Client: Which surface of this bacterial GNAT family N-acetyltransferase does the 94-residue minibinder cover?

Target: MAELSPLRERVVAPRALPMPVSDDEVTWRPATAADAQAIFDCARAIDAAEHPHYVTTREEIEEELGHSYVDLEHDSLIAVDPDGHALAYGLAILGPSQDTLVRSILTGGVRPSARGRHLGRAVLAWQEARALQQFAGSDKRLPGWMIVWTFERAEATIRLAHRAGFRIARYFLELRRDLSKPVIPQQLAGFDIVPFDASRSEAVRLARNDAFRDHWGSQPTTEENWNDMVARSTFRPDLSFLAIAPDGRIAGFVLSEVNEEDFEPQGFSSAYIDLVGVPRAFRRRGVAPALLTRTLEAIAAAGLEMAVLDVDAESPTGALGLYTHLGFAEANRSLQLNKEF

Starting binder: RRHRDDDDDSWLWQFLEYLDYVGLGDLDEAEREFREKLEAMREFHEEHGKDLEERLEQVEKRLERELEDEDDPRMQEAIRIFIEEVEKMLERHR

A model of the two together, with the target as the first chain:
């Protein structure tokens, strides 16, 4: 592959990036941590209008606003009405891991009651300009990706992104496992399966980064991002399991969370499996099926109706895939849209 | 939000773990199953205007690494067959 020039040489960025013009009905400014409630309320209104599959938590908003690598003064904007409600918001989050690519993740949205006033266009255009500034400051000889995630049914968002030059890069499938159907336990010789324990957290992070090393486009997870995930109030170490090799290495992991606020809008109780991984050295020894069946048993024993996870659509599900063999079935789709440099 | 910038759930990993879990069985059947999964990937990339050649090269590289680490002669033979199927699809795509 030909060597790339530095990213800063492959983009053109504005020198100044003013806020969109405010008026009597809409004030544009950078977001601050104090905006967490307003942004959360906006995110919940978007969730309620677009899908019943899950809801954003206040904790997730606080995490996003509080990451050490996010400079809210320069990386965010919020549109606020005279009553203090967020009509729209956006962040351009430059990813801290830059081993194989430089990513700016464009998060945010427009409150449904405020749609049709060009706020979405203003947010995305601002976010793109900020991401270009971030890329223009990078000496990395790596691809630059602007990333938008959205649901398949968010047609207005998809059209907006497409007009801005974004294209579908990945398609994710939400899979659900009905726990009223029996789980057939898988025995695993040579490994101990134990619940997740905080004393092993760093070892599991390293195993995760090892397991995903060879996947194209993958980035290692940082200590900050990892610790946020395992510290969440929704994280369930009792529904999360590790396979331990005889020499003490982490041979595999399944990490799960439960967000009880999902139950009413989706119509069932569930656990979400955040992460499934098997380091390369331990693949094809039955570790993944054993971990998954142990996890499904624990979720069922906790009285939950479903186990839920997402998979890359580049690996389409079918009768012969691991997850479909274990009883998972497709329910919904979401998209990653990229603009690449 | 729940969506991660995480990519460990590829169809190839699922397929290989599945074959190991249920047992490889007949090589002709394994080849047919792989071809079905590979064709489904091709259709997805064409539907969404993605660079199929780049993705096929990634799948081939992943299979080559799996072959490098494989000790079971029957699974080695299966993985070689899978690599051949990817190479055939690459040649057709040009």
């Amino acid at each position: 592959m030909a060597e790339l020039s530095p990213l800063r040489e492959r983009v053109v960025a504005p020198r100044a990036l003013p806020m969109p013009v405010s008026d009597d009905e809409v004030t544009w400014r950078p977001a601050t941590a104090a905006d967490a409630q307003a942004i959360f309320d906006c995110a919940r209104a978007i969730d309620a209008a677009e899908h019943p599959h899950y809801v954003t938590t206040r904790e997730e908003i606080e995490e996003e606003l509080g990451h050490s690598y996010v400079d809210l003064e320069h990386d965010s904007l919020i549109a606020v009405d005279p009553d203090g409600h967020a009509l729209a918001y956006g962040l351009a989050i430059l990813g801290p891991s830059q081993d194989t690519l430089v990513r700016s993740i464009l998060t945010g949205g427009v409150r449904p009651s405020a749609r049709g006033r060009h706020l979405g266009r203003a947010v995305l255009a601002w976010q793109e300009a900020r991401a270009l500034q971030q890329f223009a400051g990078s000496d990395k000889r790596l691809p630059g990706w602007m990333i938008v995630w959205t649901f398949e049914r968010a047609e207005a968002t998809i059209r907006l992104a497409h007009r801005a030059g974004f294209r579908i890069a990945r398609y994710f499938l939400e899979l659900r496992r009905d726990l009223s159907k029996p789980v057939i336990p898988q025995q695993l010789a040579g490994f101990d399966i134990v619940p997740f324990d905080a004393s092993r957290s760093e070892a599991v992070r390293l195993a995760r980064n090892d397991a995903f090393r060879d996947h194209w486009g993958s980035q290692p997870t940082t200590e900050e991002n990892w610790n946020d995930m395992v510290a969440r109030s929704t994280f369930r170490p009792d529904l999360s399991f590790l396979a331990i090799a005889p020499d003490g290495r982490i041979a595999g992991f399944v990490l799960s969370e439960v967000n009880e606020e999902d139950f009413e809008p989706q119509g069932f109780s569930s656990a979400y499996i955040d992460l499934v991984g098997v380091p390369r050295a331990f693949r094809r020894r039955g570790v993944a099926p054993a971990l998954l069946t142990r996890t499904l048993e624990a979720i069922a024993a906790a009285g939950l109706e479903m186990a839920v996870l997402d998979v890359d659509a580049e690996s389409p599900t079918g009768a012969l895939g691991l997850y479909t063999h274990l009883g998972f079935a497709e329910a919904n789709r979401s998209l990653q849209l990229n603009k690449e440099f | 939000r729940r969506h991660r910038d995480d990519d460990d759930d590829s169809w190839l990993w699922q397929f290989l773990e599945y074959l190991d879990y249920v047992g490889l069985g007949d090589l002709d059947e394994a080849e047919r199953e792989f071809r079905e999964k590979l064709e489904a990937m091709r259709e997805f990339h064409e539907e969404h205007g993605k660079d199929l050649e780049e993705r096929l090269e990634q799948v081939e590289k992943r299979l080559e690494r799996e072959l490098e680490d494989e000790d079971d002669p029957r699974m080695q033979e299966a993985i070689r067959i899978f690599i051949e199927e990817v190479e055939k699809m690459l040649e057709r795509h040009r």

Consultant: It spreads across the target's 310–326 stretch, the strand around Y171, the loop around H215, and a basic patch of R280, R283 and R284. All structures and effects here are computed predictions, not measurements.

Client: Taking that binder as the parent, what do the mutations R4->E, E54->Y and E70->D do?

Consultant: The variant comes out behind in the prediction. Binder Y54 settles against target W216, D70 retains the salt bridge to target R284, and position 4 still makes little contact. Binder E17 and Y18 lose some packing, but no single mutation can be blamed.

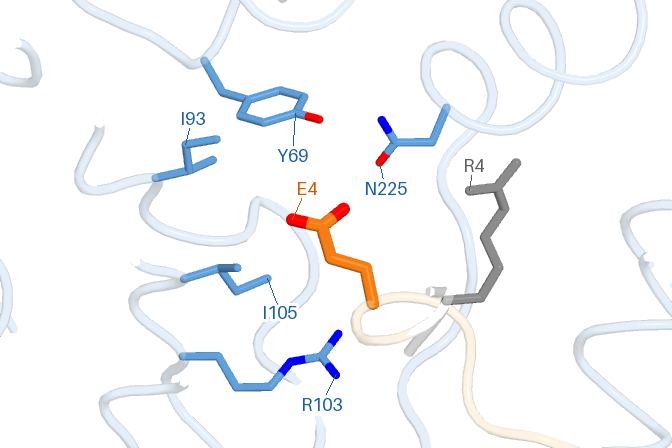
R4->E, with the old side chain gray, the new one orange, and target residues including R103 and I105 blue. Throughout, dashed lines are the polar contacts of just the one model drawn; the text counts only contacts that most of the models share.

Client: What about R62->K?

Consultant: The predicted effect is neutral, so the parent stays. In helix 3, binder R62 sits near the similarly charged target R283. Lysine avoids that encounter but only grazes target D214.

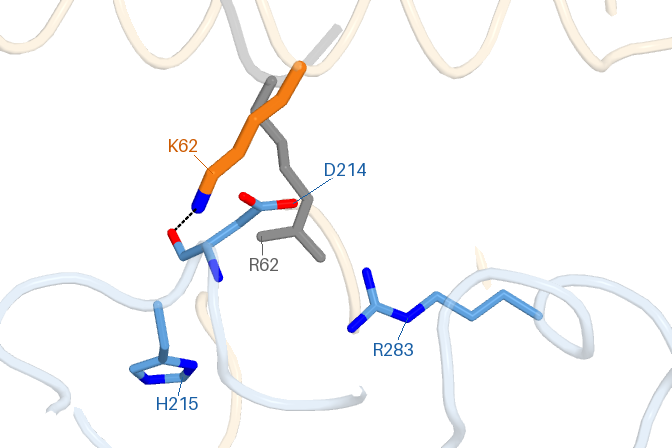
R62->K beside target D214, H215 and R283.

Client: And R4->F?

Consultant: It comes out level and is not kept. In the binder's N-terminal loop, arginine merely brushes target W149, whereas phenylalanine nestles against target I105, I147, W149 and Q336. The contacts don't explain why this brings no benefit.

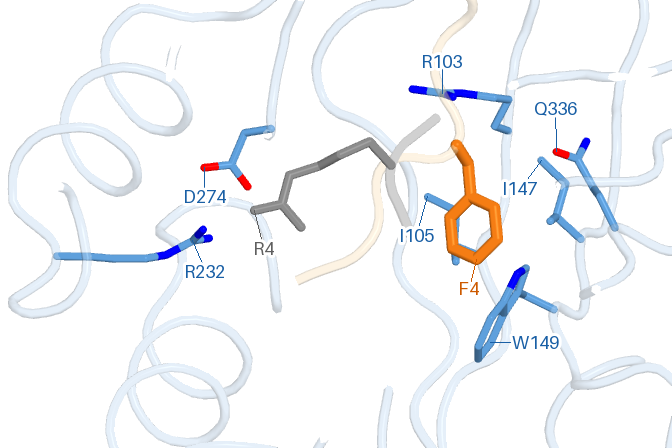
R4->F among target I105, I147, W149 and Q336.

Client: How do S10->L, L16->E and E70->V fare?

Consultant: They fall far behind in the prediction. Binder E16 gains a salt bridge to target R284 while V70 gives one up, and L10, like the serine, makes scant contact. The whole binder shifts, so the damage may reach beyond any one site.

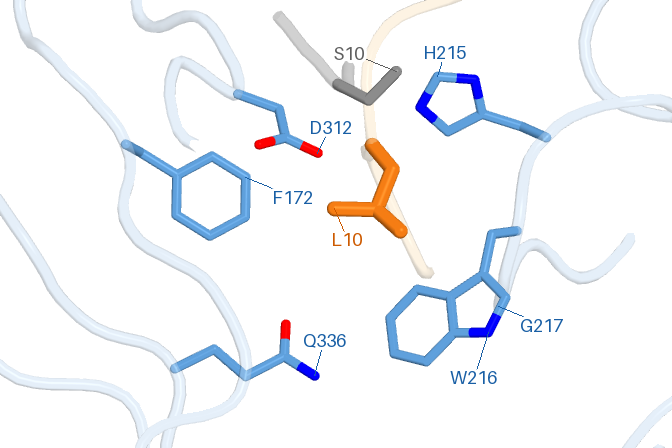
S10->L with target H215, W216 and D312.

Client: What happens with R62->N?

Consultant: The predicted effect is positive, and this becomes the parent. Asparagine replaces the like-charge encounter with target R283 by a hydrogen bond to the backbone of target D214. Since lysine also avoids R283 without helping, the new bond probably matters more than the relief.

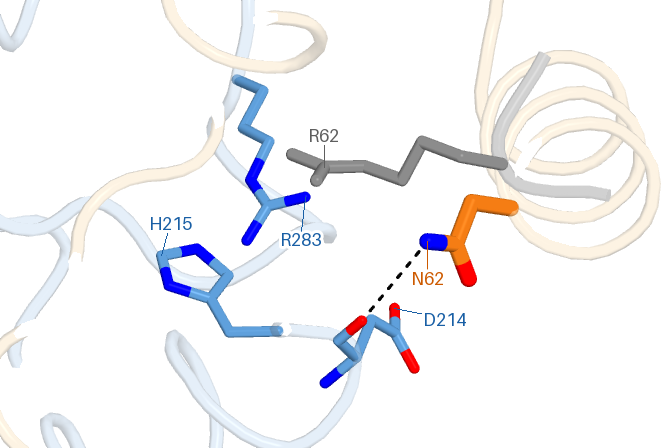
R62->N near target D214, H215 and R283.

Client: And R4->P with D9->P?

Consultant: This variant comes out ahead, and both prolines carry forward. Binder P4 rests on target W149, where the parent's arginine lies close to the positive target R232. Binder D9 makes only glancing contacts, but P9 leans on target Y323, and both P9 and binder W11 form backbone hydrogen bonds with target D312. Proline restricts the backbone and may hold the loop ready to pair, though neither mutation is isolated.

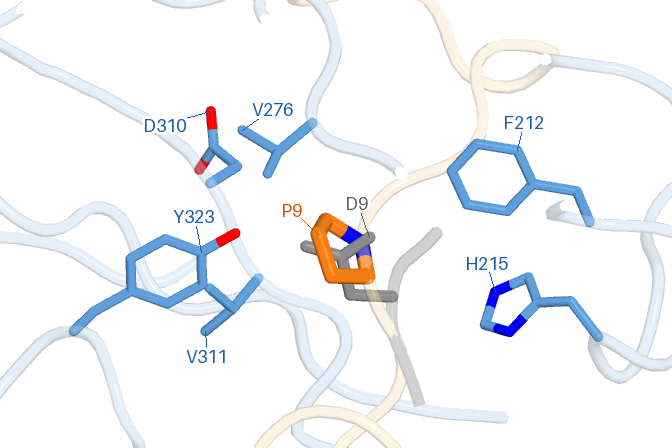
D9->P with target D310, V311 and Y323.

Client: What do H45->R and N62->H give?

Consultant: A negative predicted effect. In binder helix 2, R45 trades hydrogen bonding and packing with target E314 for a salt bridge. Binder H62 loses the bond to target D214, which fits that bond being useful, although either mutation could be responsible.

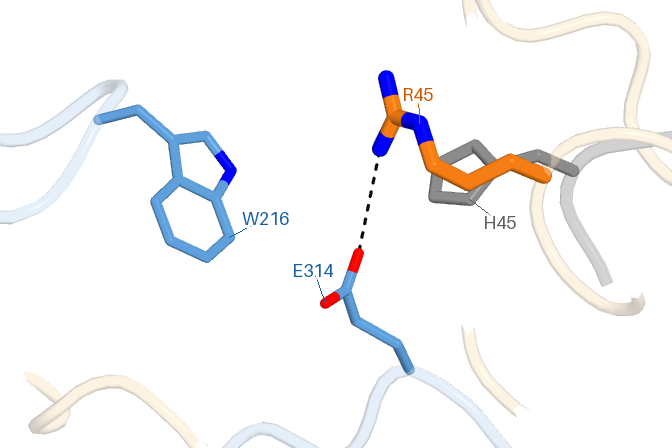
H45->R beside target W216 and E314.

Client: How about Q14->D?

Consultant: It comes out behind the parent. In helix 1, binder Q14 lies against target V311 and Y323; aspartate hydrogen bonds to the backbone of target L322 and Y323. Meanwhile, binder K37 loses its bonds to target A313 and T317, possibly outweighing the local gain.

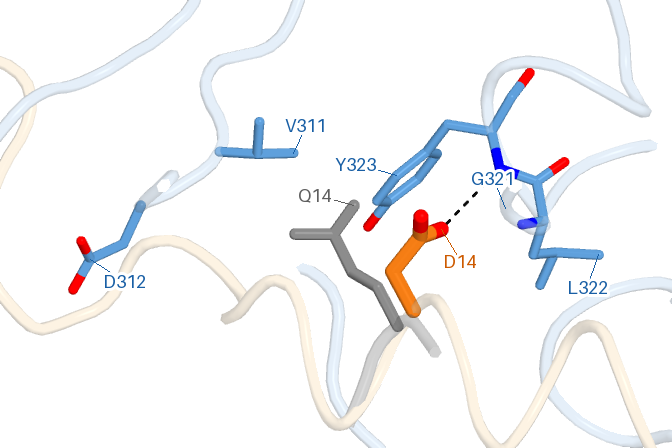
Q14->D with target V311, L322 and Y323.

Client: And S10->Q?

Consultant: The predicted effect is negative. Serine in this binder loop touches target H215, and glutamine adds hydrogen bonds to target W216 and D312. Yet binder D8, W11 and K37 each lose packing, so the longer side chain may unsettle its surroundings.

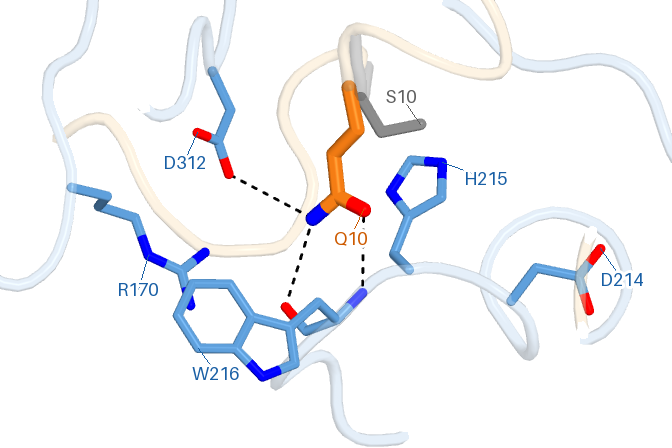
S10->Q among target H215, W216 and D312.

Client: What comes of D7->N, D8->S and K50->N?

Consultant: Together they come out ahead, giving a new parent. Binder N7 swaps a salt bridge with target R208 for contact with target L275. Binder S8 stays against target F172 and V311 and adds a hydrogen bond to the backbone of target D310. In another binder loop, N50 exchanges a salt bridge with target E340 for a bond to the backbone of target I168. Neutral polar groups may suit these backbone edges, but the credit can't be divided.

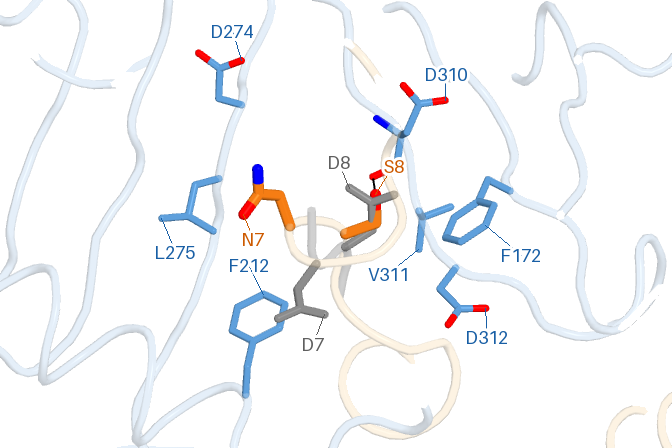
D8->S and D7->N near target F172, L275 and D310.

Client: What does Y21->R do?

Consultant: The prediction is essentially unchanged, so tyrosine stays. On binder helix 1, arginine keeps contact with target P289 and H325 but loses target L322 and L326. Its hydrogen bond to target Q186 may compensate.

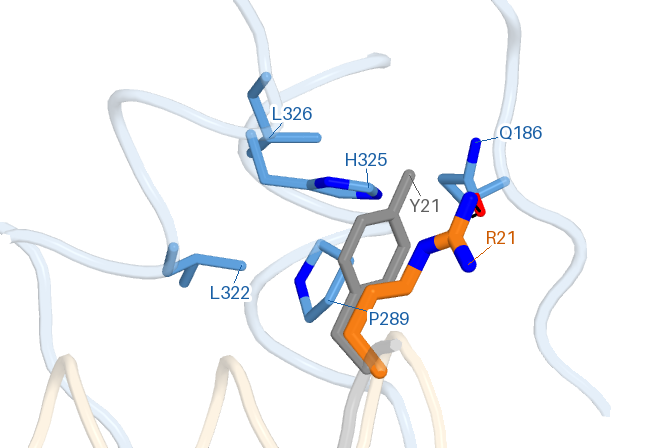
Y21->R with target Q186, P289 and H325.

Client: And R65->Y?

Consultant: It ties with the parent and is dropped. In helix 3, binder R65 forms a salt bridge with target D214 but sits near target R280. Tyrosine lies against both, plausibly removing an attraction and a repulsion together.

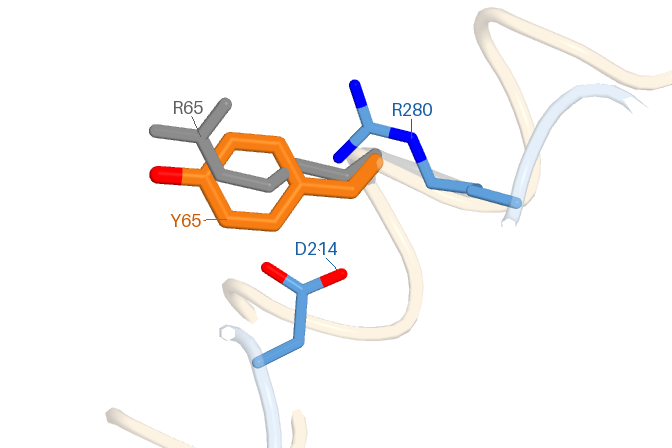
R65->Y beside target D214 and R280.

Client: How do H3->N, Q14->D and D71->E compare?

Consultant: They come out even, and none is kept. Binder N3 touches target W149 as histidine does, and E71 just reaches target R285. Binder D14 extends glutamine's bonding with the target backbone to G321 and L322, while binder K37 again loses bonds, though it gains one to target A319. The accompanying mutations or the different parent could explain why aspartate is tolerated here.

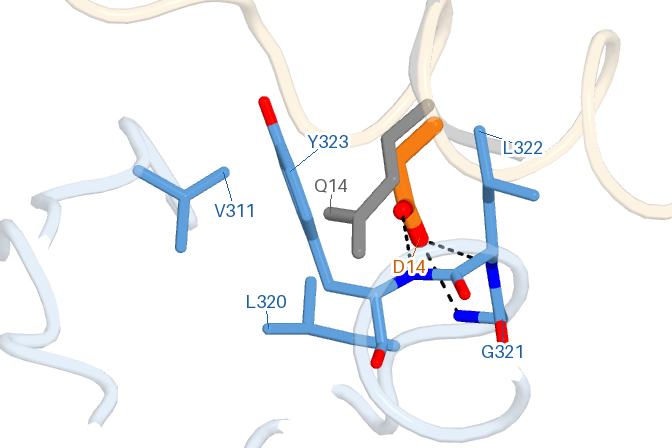
Q14->D near target G321, L322 and Y323.

Client: What about Q58->L?

Consultant: The predicted effect is negligible, and the parent stands. Binder Q58, in helix 3, has no consistent target partner in this parent. Leucine reaches target W216, apparently adding little.

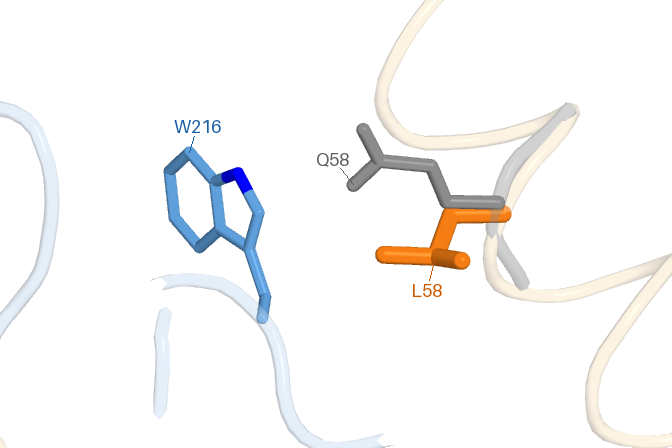
Q58->L beside target W216.

Client: Which design is best overall?

Consultant: The one carrying R4->P, D7->N, D8->S, D9->P, K50->N and R62->N. It comes out far ahead of the start, with a confidently predicted interface.

Final binder: RRHPDDNSPSWLWQFLEYLDYVGLGDLDEAEREFREKLEAMREFHEEHGNDLEERLEQVEKNLERELEDEDDPRMQEAIRIFIEEVEKMLERHR

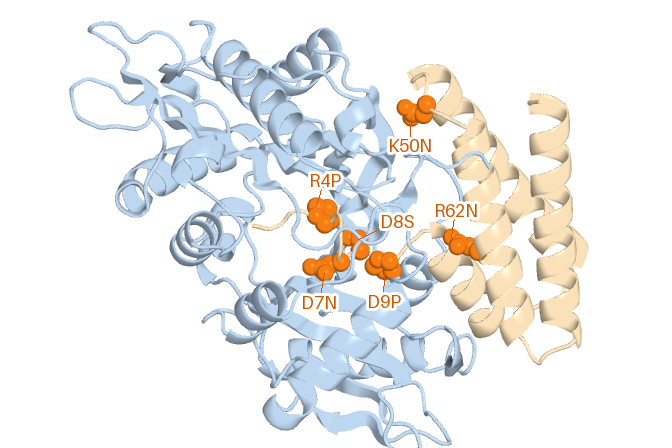
The final complex, with the target pale blue, the binder pale orange, and side chains that differ from the start as orange spheres.

Client: So what does this target want from a binder?

Consultant: The predictions favor a binder loop with P4, N7, S8 and P9 running past target W149, F172 and D310–D312, plus small polar side chains that bond to the target backbone, as at binder N50 and N62. Only N62 shows its benefit alone.

Binder aromatics W11, W13, Y18 and F44 supply packing, K37 bonds to the target's 313–317 backbone, and acidic E66 and E70 meet the target's basic patch. Those roles rest on modelled contacts rather than isolated mutations.

The predictions favor keeping binder S10 small and Q14 neutral, and avoiding arginine, lysine or histidine at binder position 62. Extra hydrophobic contact from binder F4 or L58 brings no predicted gain, and new hydrogen bonds deserve caution when they come with losses elsewhere in the interface.